Shaping a minibinder for a Rap1a immunity protein domain

The binder covers a largely helical patch of its target, a Rap1a immunity protein domain-containing protein from Gammaproteobacteria. The patch and its adjoining loops mix aromatic and aliphatic side chains with polar and charged ones. The binder, 65 residues long, meets this surface with two helices and the loop that follows them. All structures and binding effects described here are inferred by computation, not observed in experiments.

Target sequence: MSILSRVIGTRKIFIVSLLWTLSASLPAQDVQGNYNVMGLGNNSCSAYVHEHAAHAAYYLSWLAGYMTAYNYTQEDTYSIFSETKNVMQIETWLLDYCKFNGEETFEQATKSLIRNMKYFRIRSKE

Starting binder sequence: MTLREIADEVMPSASKEVREAMKELFWEFGGRPLPESDLKRIAALAKSGKPKELVELHEEIKRAA

Folding the sequences together gives this model.
């Protein structure tokens, strides 16, 4: 067996190992950057403002699920809102936002809240 | 300019007290527009590390509403 055969074999193993380490996580959205919004998150901000008095618990349940998924999928994030657990604060913020952004969806309002609050997130349980 | 943009600039180096004062501003005003003059004052105080003045400005803006 020639020295060249050993060098070539070692390089093939290294290339295969390097390809495994170059695997990066891809965006979760489709190839065009689209994703489906399910449930009340797809309702307009105008609908949220109009319905809030009668349907607040449904929107809060949707929001809680969305934020749980956010906490689960985002690195260095135990909880997006653990410094503020006051449901009334969250509702007031979203109502204000939606009054000025009626054409947006409730999911878009929730994303805006998250972007505004990410600096105050709890990074670890303890 | 927005409160979010101010936070993006100042929060990496902000003191605990400045972060707490900014958090209260976000909870009250982050979902609605503020006059540019108020935003400039908030940014100046946050960059200067003046948390007591940020709290006082918060109350001033709230009373003017």
């Amino acid at each position: 067996m020639s020295i060249l055969s050993r060098v070539i074999g070692t390089r093939k193993i290294f290339i295969v190992s390097l390809l495994w380490t170059l695997s990066a996580s891809l965006p979760a959205q489709d190839v065009q950057g689209n994703y489906n919004v399910m449930g009340l998150g797809n309702n307009s901000c105008s609908a949220y403002v109009h319905e809030h008095a009668a349907h607040a618990a449904y929107y809060l349940s949707w929001l809680a699920g969305y934020m749980t998924a956010y906490n689960y999928t985002q690195e260095d994030t135990y909880s997006i809102f653990s410094e503020t657990k006051n449901v009334m604060q969250i509702e007031t913020w979203l109502l204000d936002y939606c009054k000025f952004n009626g054409e947006e969806t409730f999911e878009q309002a929730t994303k805006s809240l998250i972007r505004n609050m990410k600096y105050f997130r709890i990074r670890s349980k303890e | 300019m927005t409160l979010r943009e101010i936070a993006d600039e100042v929060m990496p180096s902000a003191s605990k007290e400045v972060r707490e004062a900014m958090k209260e501003l976000f909870w009250e005003f982050g979902g609605r527009p503020l006059p540019e003059s108020d935003l400039k004052r908030i940014a100046a105080l946050a960059k200067s590390g003046k948390p007591k003045e940020l709290v006082e400005l918060h109350e001033e803006i709230k009373r003017a509403a």

Each design makes one replacement in the template, meaning the best binder so far, and is compared with it. The starting binder is the first template.

1. What does Lys23→Val do in the binder's second helix, where the lysine rests against the target's Phe120? The design is far less likely to bind, by the model, and the template stays. No reliable bound arrangement emerges, so valine's contacts are unknown. Valine is short and branches close to the backbone, so it may both fall short of the aromatic ring and suit the helix poorly.

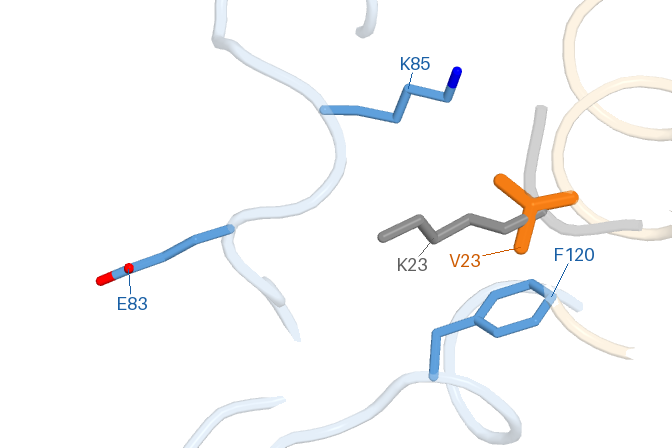
Lys23→Val near target residues Glu83, Lys85 and Phe120, with the old side chain gray, the new one orange and the target's residues blue. In every panel, a dashed line is a polar contact in that particular model; the text counts only contacts that most of the models share.

2. How does Arg4→Val fare in the first helix, where the arginine lies against the target's Arg115, positive charge beside positive charge? The modelled interface improves, and this design becomes the template. Val4 touches the target's Trp93, Arg115 and Asn116, and its backbone forms a hydrogen bond to Asn116. The binder's Asp8 and Pro12 also pick up contacts with the target's Arg115 and Tyr119, respectively, while the target's Phe120 and Phe81 lose touch with the binder's Phe26 and Trp27. Relief of charge repulsion is the likely benefit, with valine still supplying a compact nonpolar surface.

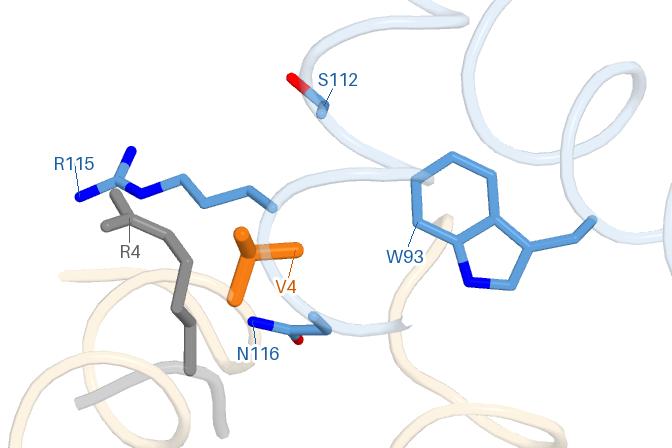
Arg4→Val with target residues Trp93, Ser112, Arg115 and Asn116.

3. What follows from Gly31→Arg in the binder's loop, where glycine makes a backbone-to-backbone hydrogen bond with the target's Tyr97? By the model, binding becomes much less likely, and the replacement is dropped. The prediction gives no trustworthy placement for the binder. Glycine lets two backbones approach closely and permits turns that strain other residues, and arginine may take away either advantage.

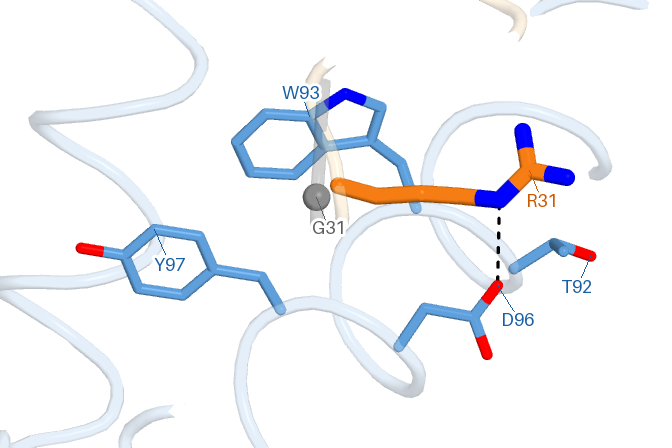
Gly31→Arg with target residues Thr92, Trp93, Asp96 and Tyr97.

4. What is the effect of Phe26→Ser in the second helix, where the ring touches the target's Trp93, Leu113, Asn116 and Met117 and the backbone hydrogen-bonds to Trp93? This design is more likely to bind, by the model, and takes over as the template. Ser26 keeps the backbone bond but gives up the ring's contacts. The binder's Ala7 now meets the target's Tyr119, and its Trp27 regains the target's Phe81, although the Val4 backbone bond and the recent close contacts of Asp8 and Pro12 disappear. The contacts alone do not explain the gain. Perhaps a smaller side chain lets the helices settle more comfortably.

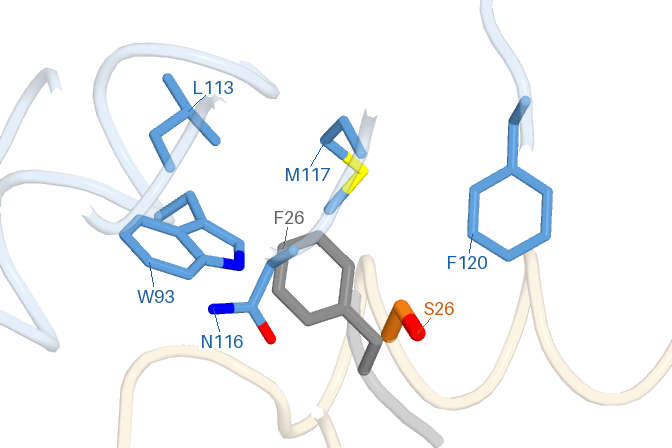
Phe26→Ser with target residues Trp93, Leu113, Asn116, Met117 and Phe120.

5. How does the loop respond to Gly31→His, at the glycine whose backbone bonds to the target's Tyr97? The modelled interface deteriorates sharply, so glycine stays. Histidine lies against the target's Trp93, Asp96 and Tyr97, but the backbone bond is gone. The binder's Arg32 leaves the target's Phe100, and the target's Arg115 loses both its contact with the binder's Val4 and a salt bridge with the binder's Asp8. Making room for the ring appears to disturb even distant parts of the interface.

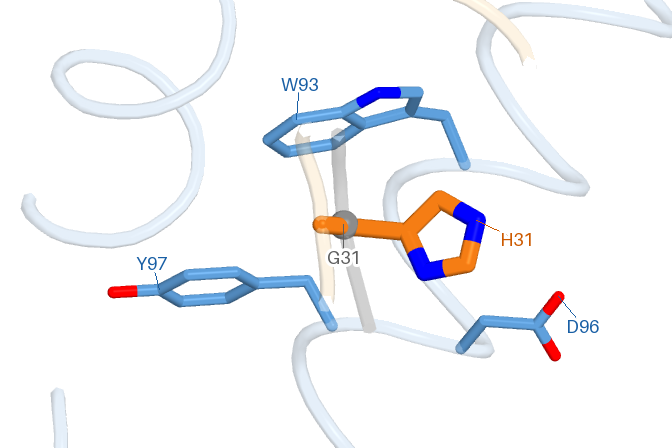
Gly31→His with target residues Trp93, Asp96 and Tyr97.

6. What happens with Val4→Arg, which restores the starting residue where valine now touches the target's Arg115 and Asn116? The model rates this design less likely to bind, and Val4 is kept. Arg4 again puts a positive charge beside the target's Arg115, the Asn116 contact goes, and the binder's Asp8 loses its salt bridge. Together with design 2, this supports the inference that repulsion is costly here.

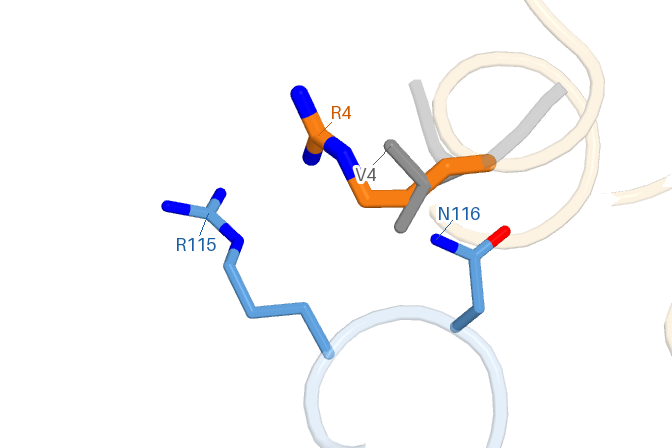
Val4→Arg with target residues Arg115 and Asn116.

7. What does Gly31→Tyr bring to the loop position that bonds, backbone to backbone, with the target's Tyr97? Binding is far less likely, by the model, and the template is unchanged. The binder finds no convincing position on the target. Although aromatic residues lie nearby, another ring probably cannot fit while the backbones stay close.

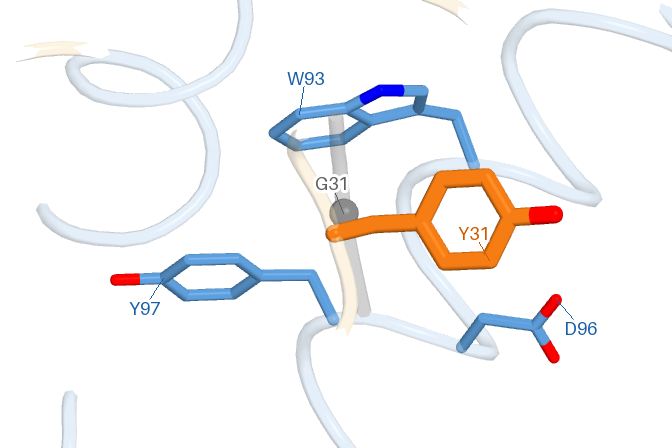
Gly31→Tyr with target residues Trp93, Asp96 and Tyr97.

8. What comes of Asp8→Leu in the first helix, where aspartate forms a salt bridge with the target's Arg115 and both touches and hydrogen-bonds to its Tyr119? The modelled interface deteriorates, and Asp8 remains. Leucine still touches Tyr119, but its hydrocarbon side chain can make neither polar interaction, and the binder's Ala7 also loses that tyrosine. The position seems to reward an acidic group more than extra nonpolar surface.

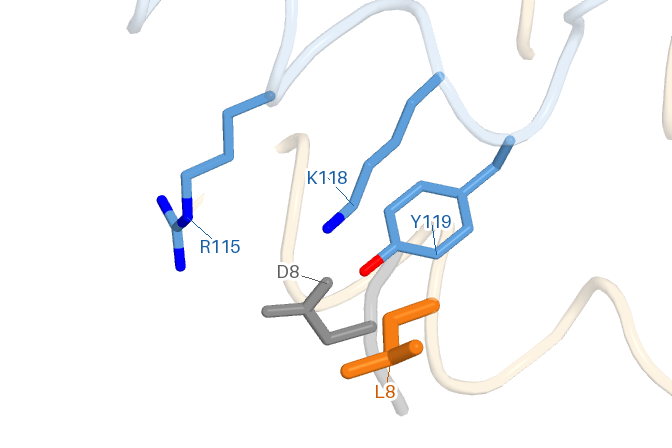
Asp8→Leu with target residues Arg115, Lys118 and Tyr119.

9. How does Trp27→Gln play out in the second helix, where tryptophan lies among the target's Phe81, Gln89, Ile90, Trp93, Leu113 and Met117? The result is much less likely to bind, by the model, and is set aside. Glutamine reaches only Met117. A narrow, polar side chain probably leaves bare much of the largely hydrophobic surface that the broad indole ring covers.

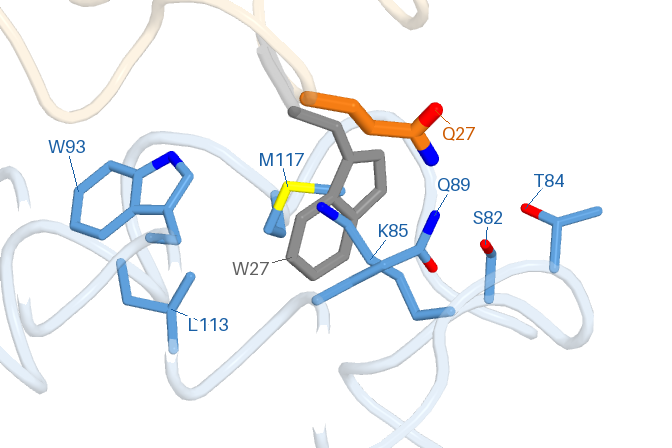
Trp27→Gln with target residues Ser82, Thr84, Lys85, Gln89, Trp93, Leu113 and Met117.

10. What does Lys23→Glu do, reversing the charge of the side chain that leans on the target's Phe120? The modelled interface improves, and Glu23 joins Val4 and Ser26 in the template. Glutamate keeps the Phe120 contact. The binder's Ser26 gains the target's Met117, and its Trp27 gains the target's Asn86 while leaving Trp93. Like lysine, and unlike valine, glutamate offers an unbranched stem that suits a helix and can lie along the ring. No new salt bridge appears, so why the negative charge does better is uncertain.

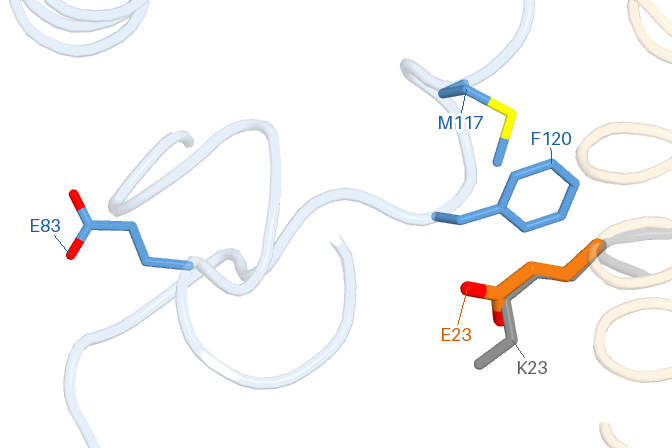
Lys23→Glu with target residues Glu83, Met117 and Phe120.

11. With Glu23 in place, how does Gly31→His fare at the backbone hydrogen bond to the target's Tyr97? By the model, the design is far less likely to bind, so the template keeps its glycine. This time no dependable complex is predicted. The suspected crowding or strain in the loop seems to persist despite the change in the helix.

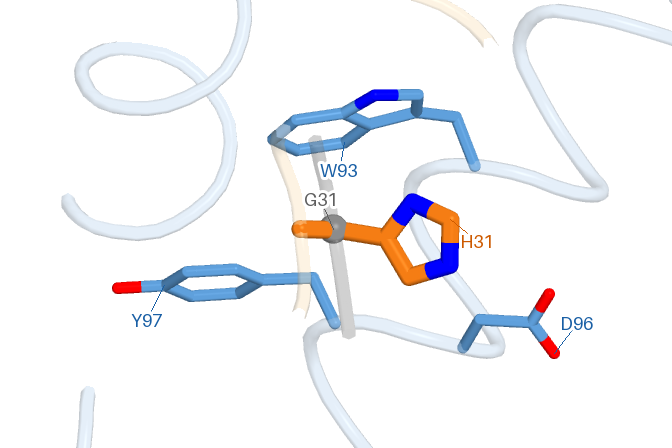
Gly31→His with target residues Trp93, Asp96 and Tyr97.

12. What follows from Glu23→Val, where glutamate now lies along the target's Phe120? Predicted binding becomes much less likely, and Glu23 stays. As in design 1, the model cannot place the binder with confidence. Since the position accepts either charge but not valine, side-chain reach or helix preference probably matters more than the sign of the charge.

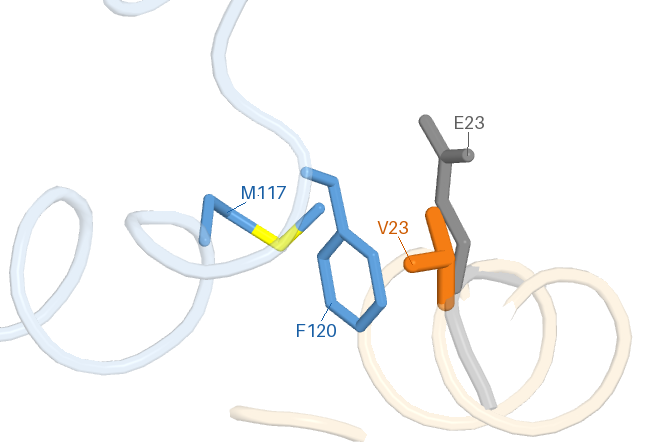
Glu23→Val, with the variant laid onto the earlier design's pose, beside target residues Met117 and Phe120.

13. What does Met11→Phe change in the first helix, where methionine nestles against the target's Tyr119 and Phe120? The modelled interface deteriorates, so methionine is retained. Phenylalanine touches the same residues, which leaves the decline unexplained by contacts. A flexible methionine may follow the shape of those rings better than a rigid ring can.

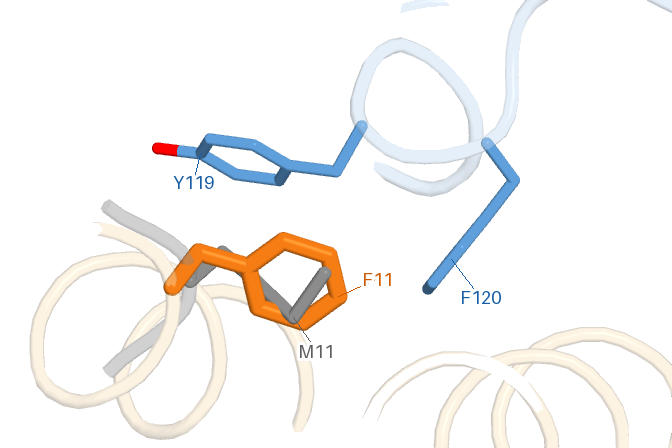
Met11→Phe with target residues Tyr119 and Phe120.

14. What results from Gly31→Trp, which puts the largest side chain where the loop's backbone bonds to the target's Tyr97? The modelled interface deteriorates severely, and the template stands. Tryptophan touches the target's Trp93, Asp96, Tyr97 and Phe100, but the backbone bond is lost. Elsewhere, the target's Lys85 gains a salt bridge with the binder's Glu24 and a contact with its Trp27. The binder's Val4 leaves the target's Asn116, and the target's Tyr119 gains the binder's Pro12 but loses Ala7 and the hydrogen bond from Asp8. The bulky ring probably shifts the whole binder, and the new contacts do not compensate.

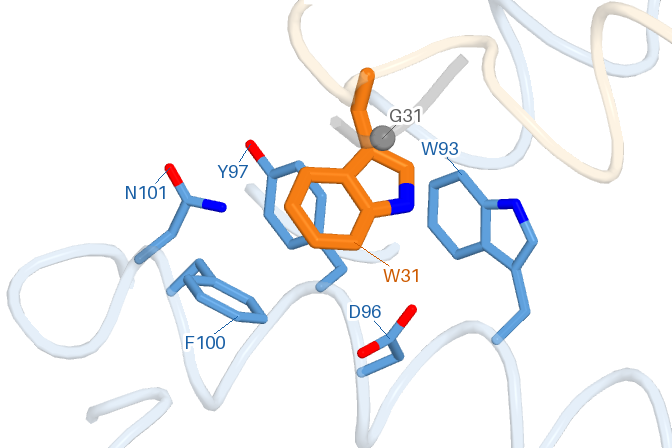
Gly31→Trp, with the old binder laid onto the new pose, beside target residues Trp93, Asp96, Tyr97, Phe100 and Asn101.

15. What is the effect of Arg32→Ser in the loop, where arginine rests on the target's Phe100? The design is about as likely to bind, by the model, and the template keeps Arg32. Serine also touches Phe100, suggesting that this contact needs neither arginine's length nor its charge.

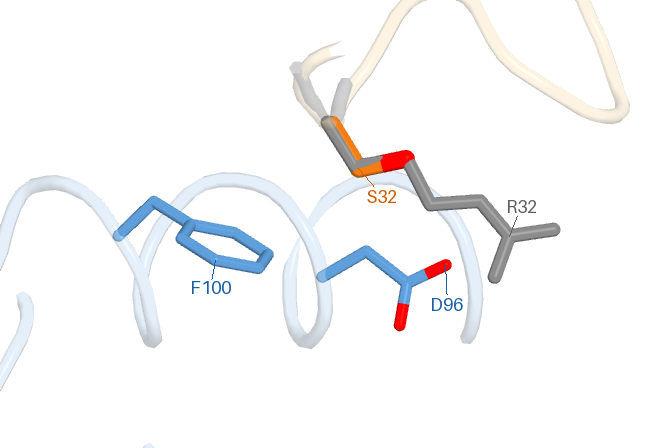
Arg32→Ser with target residues Asp96 and Phe100.

16. How does Trp27→Leu fare, with the tryptophan now touching the target's Phe81, Asn86, Gln89, Ile90 and Met117? The model finds this design less likely to bind, and Trp27 stays. Leucine touches only the target's Lys85 and Met117. Lys85 also gains a contact with the binder's Glu23 and a salt bridge with its Glu24, while the binder's Ser26 loses Met117. The setback is milder than with glutamine, though on a different template. Nonpolar character may help, but leucine seems too small to cover the site.

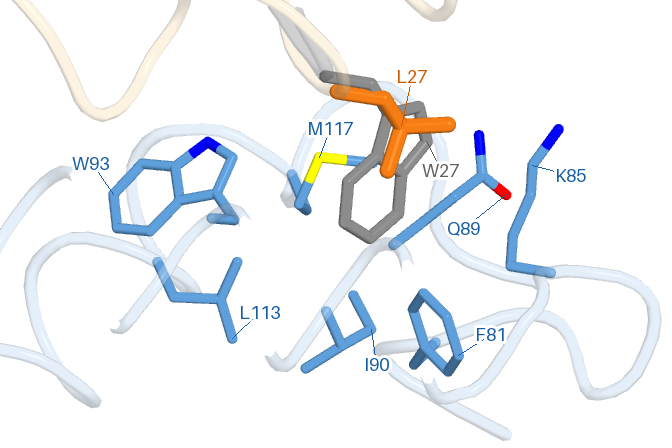
Trp27→Leu with target residues Phe81, Lys85, Gln89, Ile90, Trp93, Leu113 and Met117.

The best binder overall is design 10, which carries Arg4→Val + Lys23→Glu + Phe26→Ser. By the model, it is far more likely to bind than the starting binder, and its interface is predicted with confidence.

Final binder sequence: MTLVEIADEVMPSASKEVREAMEELSWEFGGRPLPESDLKRIAALAKSGKPKELVELHEEIKRAA

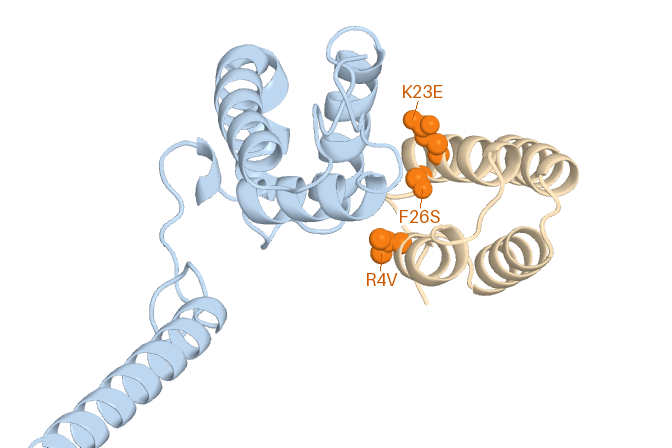
The whole final complex, with the target pale blue, the binder pale orange and the side chains that differ from the start shown as orange spheres.

The predictions favor a broad aromatic side chain at binder position 27, covering the target's surface around Phe81, Ile90 and Met117. Beside it they prefer a small serine to phenylalanine at position 26, whose backbone bonds to the target's Trp93. In the loop they favor Gly31, with its backbone bond to the target's Tyr97, while position 32 accepts either arginine or serine against the target's Phe100.

Opposite the target's Arg115 and Tyr119, the predictions favor a compact, uncharged residue at binder position 4 and an acidic one at position 8. Around the target's Phe120 they favor flexible side chains: methionine at 11 and glutamate at 23. The binder's Ala7, Arg19, Met22 and Pro33 also meet the target, but their preferences are untested. The choices that the predictions disfavor are a positive charge at binder position 4, loss of the acid at 8, a rigid ring at 11, valine at 23, a smaller side chain at 27 and any bulky replacement for Gly31.